# Nanobody variants against a DjlA domain protein

The target is a co-chaperone DjlA N-terminal domain-containing protein from Methyloceanibacter: MANRAHFRTIGRAETQEEEPAVSDEISKCDVILRAMVAMAGADGHLDSREVSLIQEIYEDCTGKALAADAVARAAQENTEAEFRDSLVAITPSLDHITKDEILCAAYRVLLADNRVAGEERKELHDMAKALKVSEIHLSALLEELAATLHQ

The starting nanobody is: QWQLVESGGGLVQAGGSLRLSCTASGFTVRRADMGWYRQTAGNEREWVAAIYSTGLIRYADSVKGRFTISRDNAKNTVYLQMNSLKPEDTAVYYCAARDPNGPVTNGEFDYWGQGTPVTVSS

Predicted starting complex, target first:
Amino acid sequence: MANRAHFRTIGRAETQEEEPAVSDEISKCDVILRAMVAMAGADGHLDSREVSLIQEIYEDCTGKALAADAVARAAQENTEAEFRDSLVAITPSLDHITKDEILCAAYRVLLADNRVAGEERKELHDMAKALKVSEIHLSALLEELAATLHQ
Amino acid sequence: QWQLVESGGGLVQAGGSLRLSCTASGFTVRRADMGWYRQTAGNEREWVAAIYSTGLIRYADSVKGRFTISRDNAKNTVYLQMNSLKPEDTAVYYCAARDPNGPVTNGEFDYWGQGTPVTVSS
Repeated sequence: MANRAHFRTIGRAETQEEEPAVSDEISKCDVILRAMVAMAGADGHLDSREVSLIQEIYEDCTGKALAADAVARAAQENTEAEFRDSLVAITPSLDHITKDEILCAAYRVLLADNRVAGEERKELHDMAKALKVSEIHLSALLEELAATLHQ
Repeated sequence: QWQLVESGGGLVQAGGSLRLSCTASGFTVRRADMGWYRQTAGNEREWVAAIYSTGLIRYADSVKGRFTISRDNAKNTVYLQMNSLKPEDTAVYYCAARDPNGPVTNGEFDYWGQGTPVTVSS
């Protein structure tokens, strides 16, 4: 059985040239970053604990360091309303698993924030709506995530 | 550079168990999306289970409750524990990996092992 290496013999090993900054091919790690910063910035304030968690999650996902000012810049470029609009646009292209991962990342940020959760819970439900994920599915997903995080 | 090697396949009677292993090289399984697929002759590969870099675990309905995916980061290995095996589980099982830094719209797993055959006899 051939590995993916045969698939891109010419350039996969050194592929640094997609169109990284202006590509319409957003990565899973980048969508997750945008979801986390949209959740963290929902009330217009970016807590240092949230920034540290976002850095940790993104760096774990990408293997690359993320500076705190890059988190702030991502939050400016991707307000919660703008992120929801972009989700509506890409939702037809997303599989259900990627939708679940986006929502799980947003929820992890919600849990890390010690703020009273009324508006953050609404934002999570608005993201699910933009992703066309039902309330019942969202509830099941969050139960599953809680069980997975304990392991 | 990313390579996957499956092992643990074989012949087992219905109701039995097998544990498949997938050892990765060139990347860390913790940072990848990892999955198991299976294929019978003449058919497309069927997704079976996945464990994602985010910690999310998913199973196909046909195996839920019988199969368990897990990973051992120290050994850079992903496992598929298959219990209560049925003849319809007979297939070649493939380990697959996806780079979470790849395009989200690509959707599919990009890297594949050689496959390990599993036969479940009645």

The site is mostly helical and rich in acidic residues, with target Lys28 beside a loop running from Glu25 to Ser27. Numbering is sequential along each chain, not an antibody scheme.

All structures and effects on binding are computed, not measured. Each variant is made from the running best, initially the starting nanobody, and only improvements are carried forward.

## 1. D33Q

What does glutamine do in place of CDR1 Asp33, which forms a salt bridge with target Lys28 but lies near the like-charged Glu101?

Predicted binding is about the same. Glutamine hydrogen-bonds to target Lys28 and rests against Ile97, so reduced repulsion may offset the lost salt bridge.

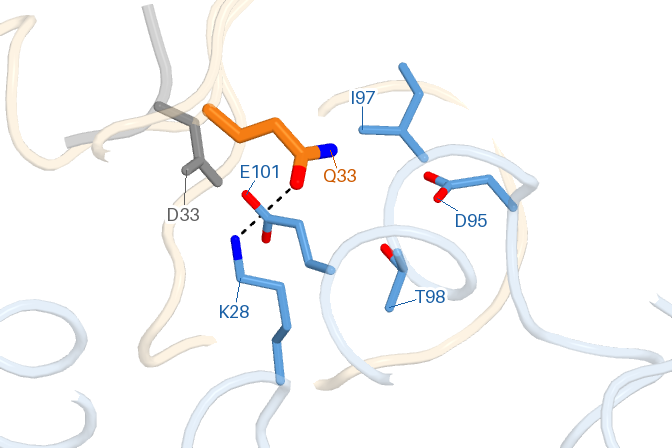
D33Q, with the old side chain gray, the new one orange, and target residues including Lys28, Ile97 and Glu101 blue. In every panel, a dashed line is a polar contact in that particular model; the text counts only contacts that most of the models share.

## 2. D33K

What if the same aspartate, paired with target Lys28, becomes lysine?

The calculation strongly disfavors it and yields no reliable binding mode. Since neutral glutamine is tolerated, repulsion from target Lys28 is the likely cause.

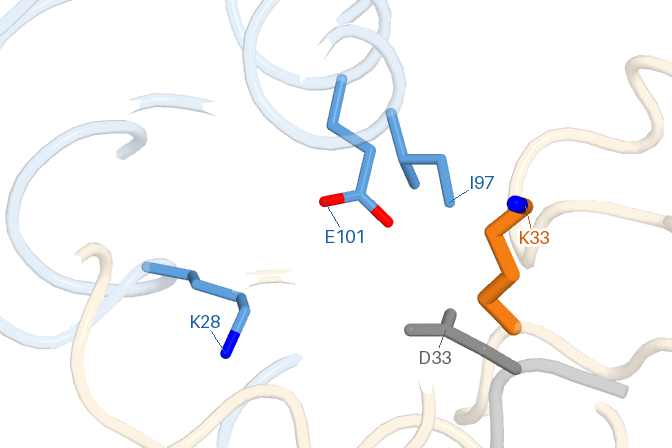
D33K beside target Lys28, Ile97 and Glu101.

## 3. V104I

CDR3 Val104 makes a backbone hydrogen bond with target Ile26 and nestles among Ile26, Lys28, Val31 and Leu94. How does isoleucine compare?

The replacement is computed to be neutral. Isoleucine keeps the backbone bond and trades target Val31 for Ser27 and Ser93, apparently an even exchange.

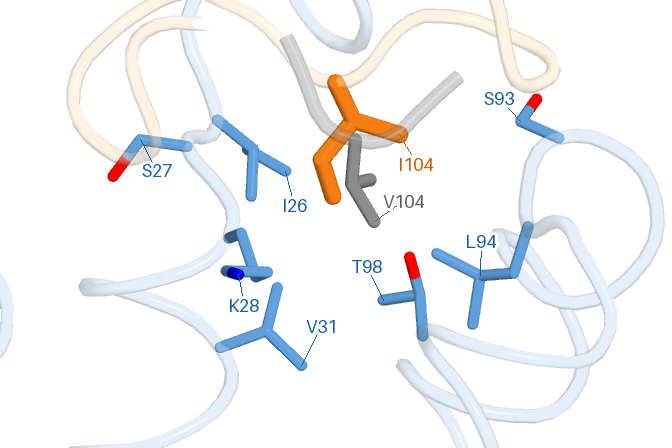
V104I among target Ile26, Lys28, Val31 and Leu94.

## 4. T54V

CDR2 Thr54 hydrogen-bonds to target Glu101. What happens with valine, which has a methyl in place of the hydroxyl?

This variant is predicted to bind more weakly. Valine touches target Glu101 and its backbone bonds to Arg108, which seemingly does not repay the lost hydroxyl bond.

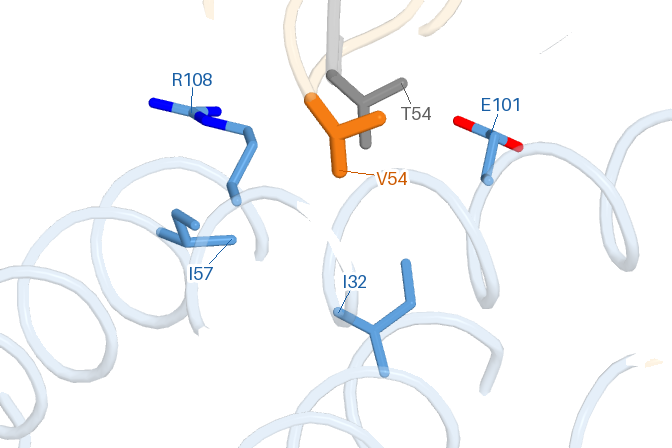
T54V near target Ile32, Ile57, Glu101 and Arg108.

## 5. R98L

CDR3 Arg98 sits close to another positive charge, target Lys28. What does leucine do here?

The modelled interface deteriorates. Leucine finds no lasting contact and the nanobody shifts. Arginine may suit this acidic surface despite the nearby lysine.

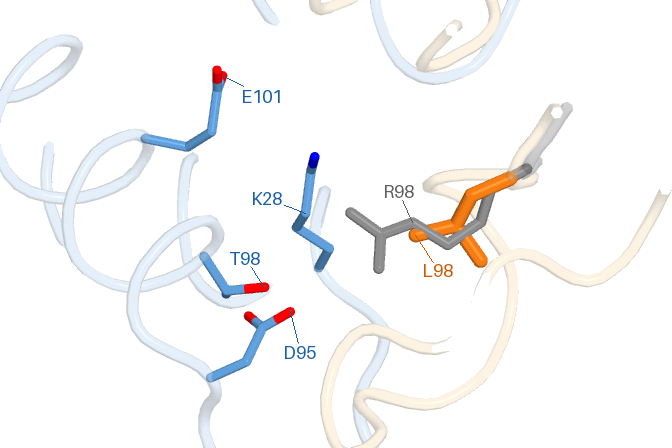
R98L with target Lys28, Asp95, Thr98 and Glu101.

## 6. N101H

CDR3 Asn101 lies against target Thr62 and hydrogen-bonds to its backbone. How does histidine fare?

It is computed to be highly unfavorable. The ring may be too bulky, though no dependable model of the complex emerges to show this.

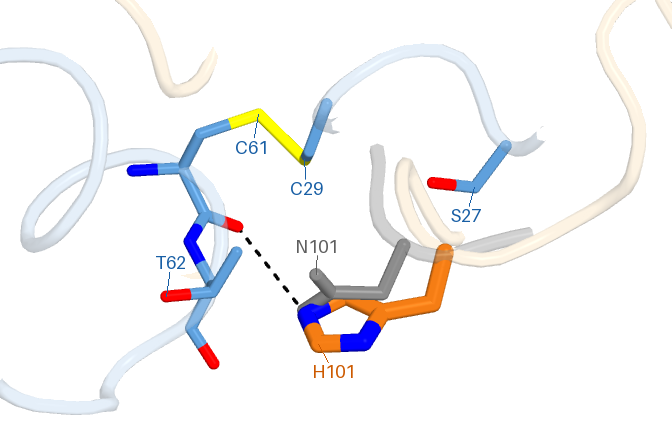
N101H with target Ser27, Cys29, Cys61 and Thr62.

## 7. Y52I

What if isoleucine replaces CDR2 Tyr52, which rests on target Ile97 and Glu101?

The variant is predicted to bind far more weakly, and its placement is uncertain. A shorter, branched side chain probably cannot cover the same surface.

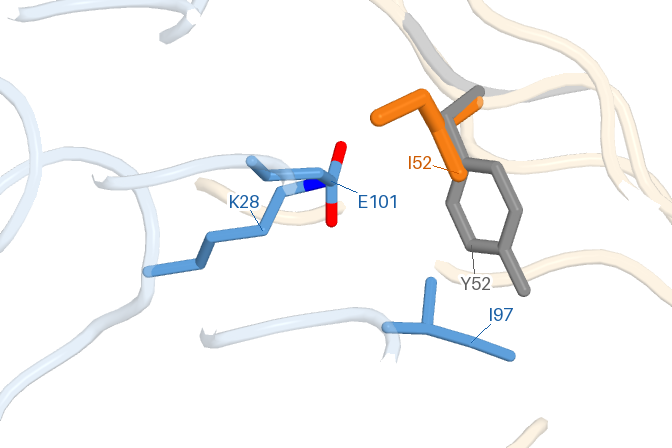
Y52I laid onto the earlier design's pose, with target Lys28, Ile97 and Glu101.

## 8. V104W

What happens when nanobody Val104, held against target Ile26, becomes tryptophan?

The calculation disfavors it. Tryptophan reaches target Thr98, but the nanobody moves and loses backbone bonds to target Ile26 and Cys29. The large ring likely pushes the backbones apart.

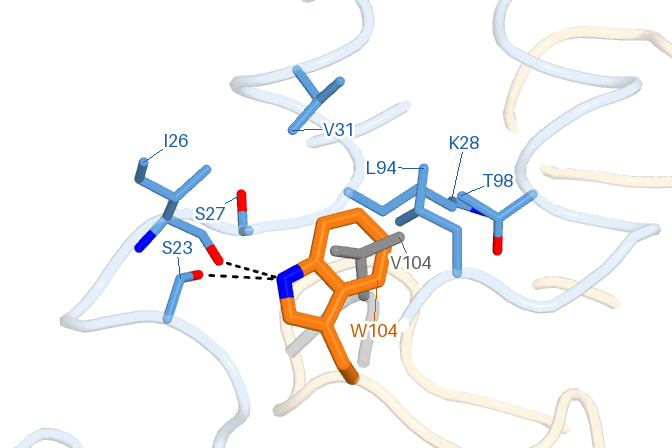
V104W among target Ile26, Lys28, Val31, Leu94 and Thr98.

## 9. G102T

CDR3 Gly102 only grazes target Ile26, Ser27 and Lys28. What does threonine change?

The modelled interface improves, making this the running best. Thr102 forms a backbone-to-backbone hydrogen bond with target Lys28, while nanobody Asn101 switches its hydrogen bond from target Thr62 to Ser27 and meets Cys29. Threonine, less flexible than glycine, may hold the loop in a shape suited to this pairing.

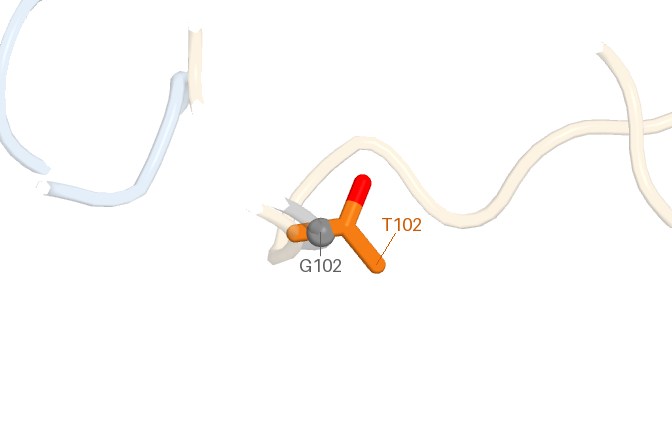
G102T, with no target residue close enough to be drawn.

## 10. V104G

Nanobody Val104 now touches target Lys28, Val31 and Leu94 and still bonds to Ile26. What if its side chain is removed?

The replacement is computed to be unfavorable. Glycine merely brushes the target, the nanobody shifts, and its Thr102 loses the bond to target Lys28. Taken with isoleucine and tryptophan, this suggests that a medium-sized hydrophobic side chain anchors the loop.

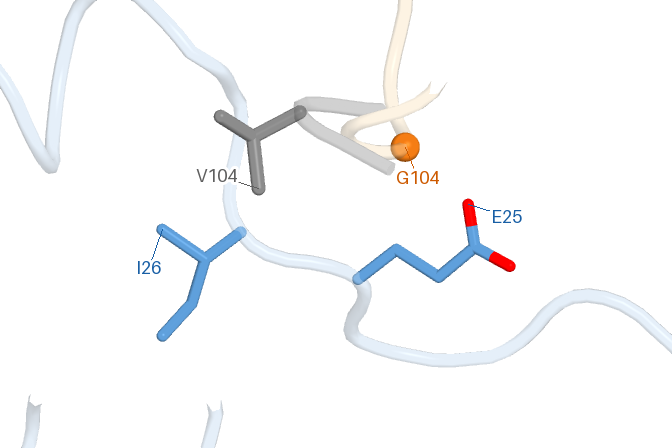
V104G near target Glu25 and Ile26, with the old binder laid onto the new pose.

## 11. R30L

CDR1 Arg30 forms a salt bridge with target Asp60. How does leucine compare?

Predicted binding weakens. Leucine has no stable partner, and in the shifted complex nanobody Asn101 lets go of target Ser27 and Cys29. The charge pair probably helps orient the nanobody.

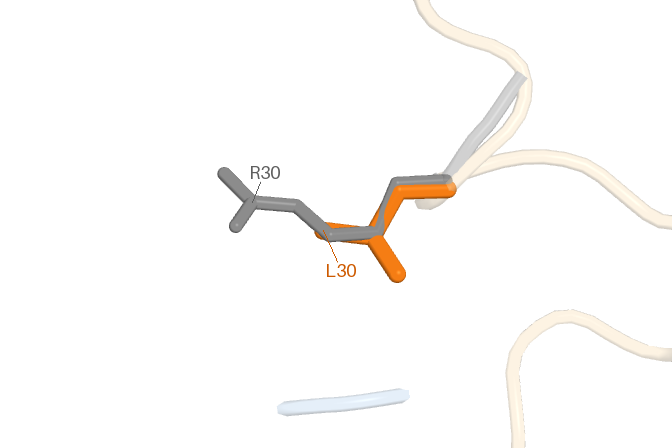
R30L, with the old binder laid onto the new pose and no target residue near enough to draw.

## 12. T54V

Nanobody Thr54 now hydrogen-bonds to target Glu101 and, through its backbone, to Arg108. What does valine do with G102T present?

Here it is favored by the calculation and joins the running best. Valine keeps the backbone bond and fits against target Ile32, Glu101 and Cys104. Only G102T separates this from variant 4, so the altered CDR3 may seat the nanobody where nonpolar packing outweighs the hydroxyl bond.

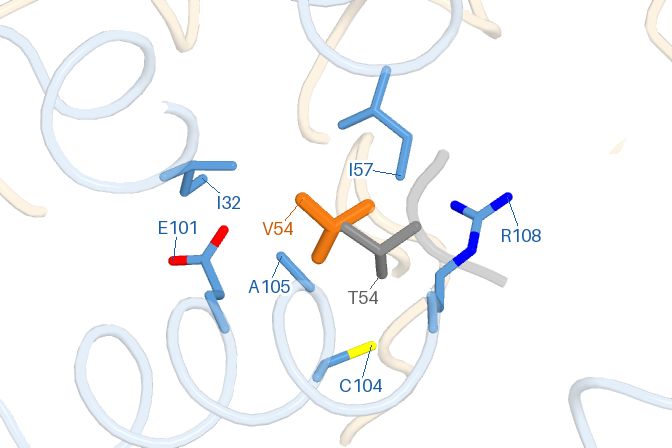
T54V among target Ile32, Glu101, Cys104 and Arg108.

## 13. Y52H

What if nanobody Tyr52, still against target Ile97 and Glu101, becomes histidine?

The modelled interface deteriorates sharply. Histidine keeps those neighbors and even hydrogen-bonds to target Glu101, but the nanobody shifts, its Arg30 losing target Glu56 and its Val54 losing target Ile32. As with isoleucine, the smaller side chain may lack the broad surface that seats CDR2.

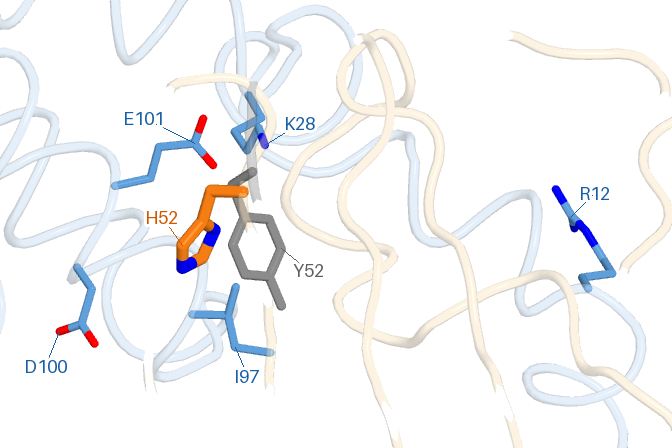
Y52H with target Lys28, Ile97, Asp100 and Glu101.

## 14. D99G

CDR3 Asp99 makes only faint contact with target Cys61. What does glycine do here?

The calculation heavily disfavors it. Glycine holds no contact, the complex rearranges, and nanobody Val54 parts from target Ile32 and Arg108. The aspartate's own contacts do not explain this; it may support the loop's shape.

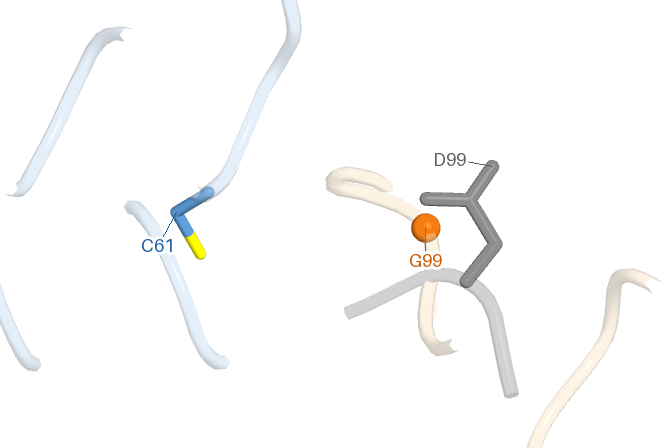
D99G beside target Cys61.

## 15. S53V

CDR2 Ser53 also scarcely reaches target Cys61. How does valine fare?

The variant is predicted to bind more tightly and becomes the running best. Valine presses against target Asp60 and Cys61. As the nanobody resettles, its Arg31 and Arg98 gain salt bridges to target Asp60 and Glu101, respectively. These gains plausibly outweigh some lost CDR3 packing.

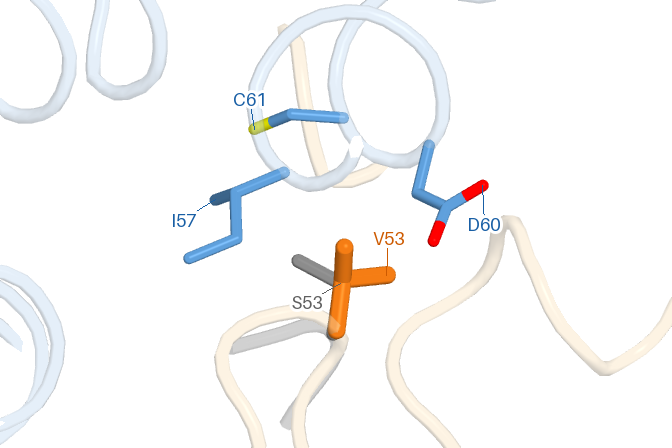
S53V near target Ile57, Asp60 and Cys61.

## What does this target want from a binder?

The best design overall carries S53V, T54V and G102T, and is predicted to bind far more tightly than the start, with a confidently modelled interface: QWQLVESGGGLVQAGGSLRLSCTASGFTVRRADMGWYRQTAGNEREWVAAIYVVGLIRYADSVKGRFTISRDNAKNTVYLQMNSLKPEDTAVYYCAARDPNTPVTNGEFDYWGQGTPVTVSS

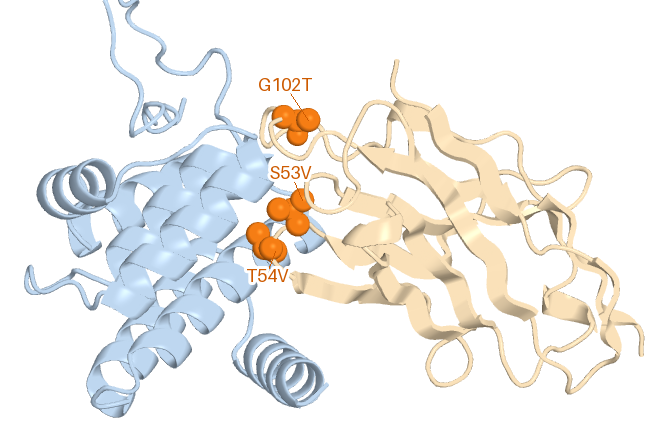
The final complex, with the target pale blue, the nanobody pale orange and the side chains that differ from the start as orange spheres.

In CDR2, the predictions favor the broad ring of Tyr52 over target Ile97 and Glu101, followed by compact hydrophobic side chains at 53 and 54, although Val54 helps only once Thr102 is present. In CDR3, they favor backbone pairing with target Ile26 and Lys28, supported by threonine at 102 and a medium-sized aliphatic residue at 104.

Around this core they favor complementary charges: nanobody Arg30 and Arg31 facing the target's Glu56 and Asp60 patch, and nanobody Arg98 facing target Glu101. Nanobody Arg58 pairs with target Asp100 and Glu144, but no variant tests it.

The calculations disfavor lysine at nanobody position 33, leucine at 30 or 98, isoleucine or histidine at 52, histidine at 101, and either extreme of size at 104. They also favor keeping Asp99 over glycine, even though it hardly meets the target.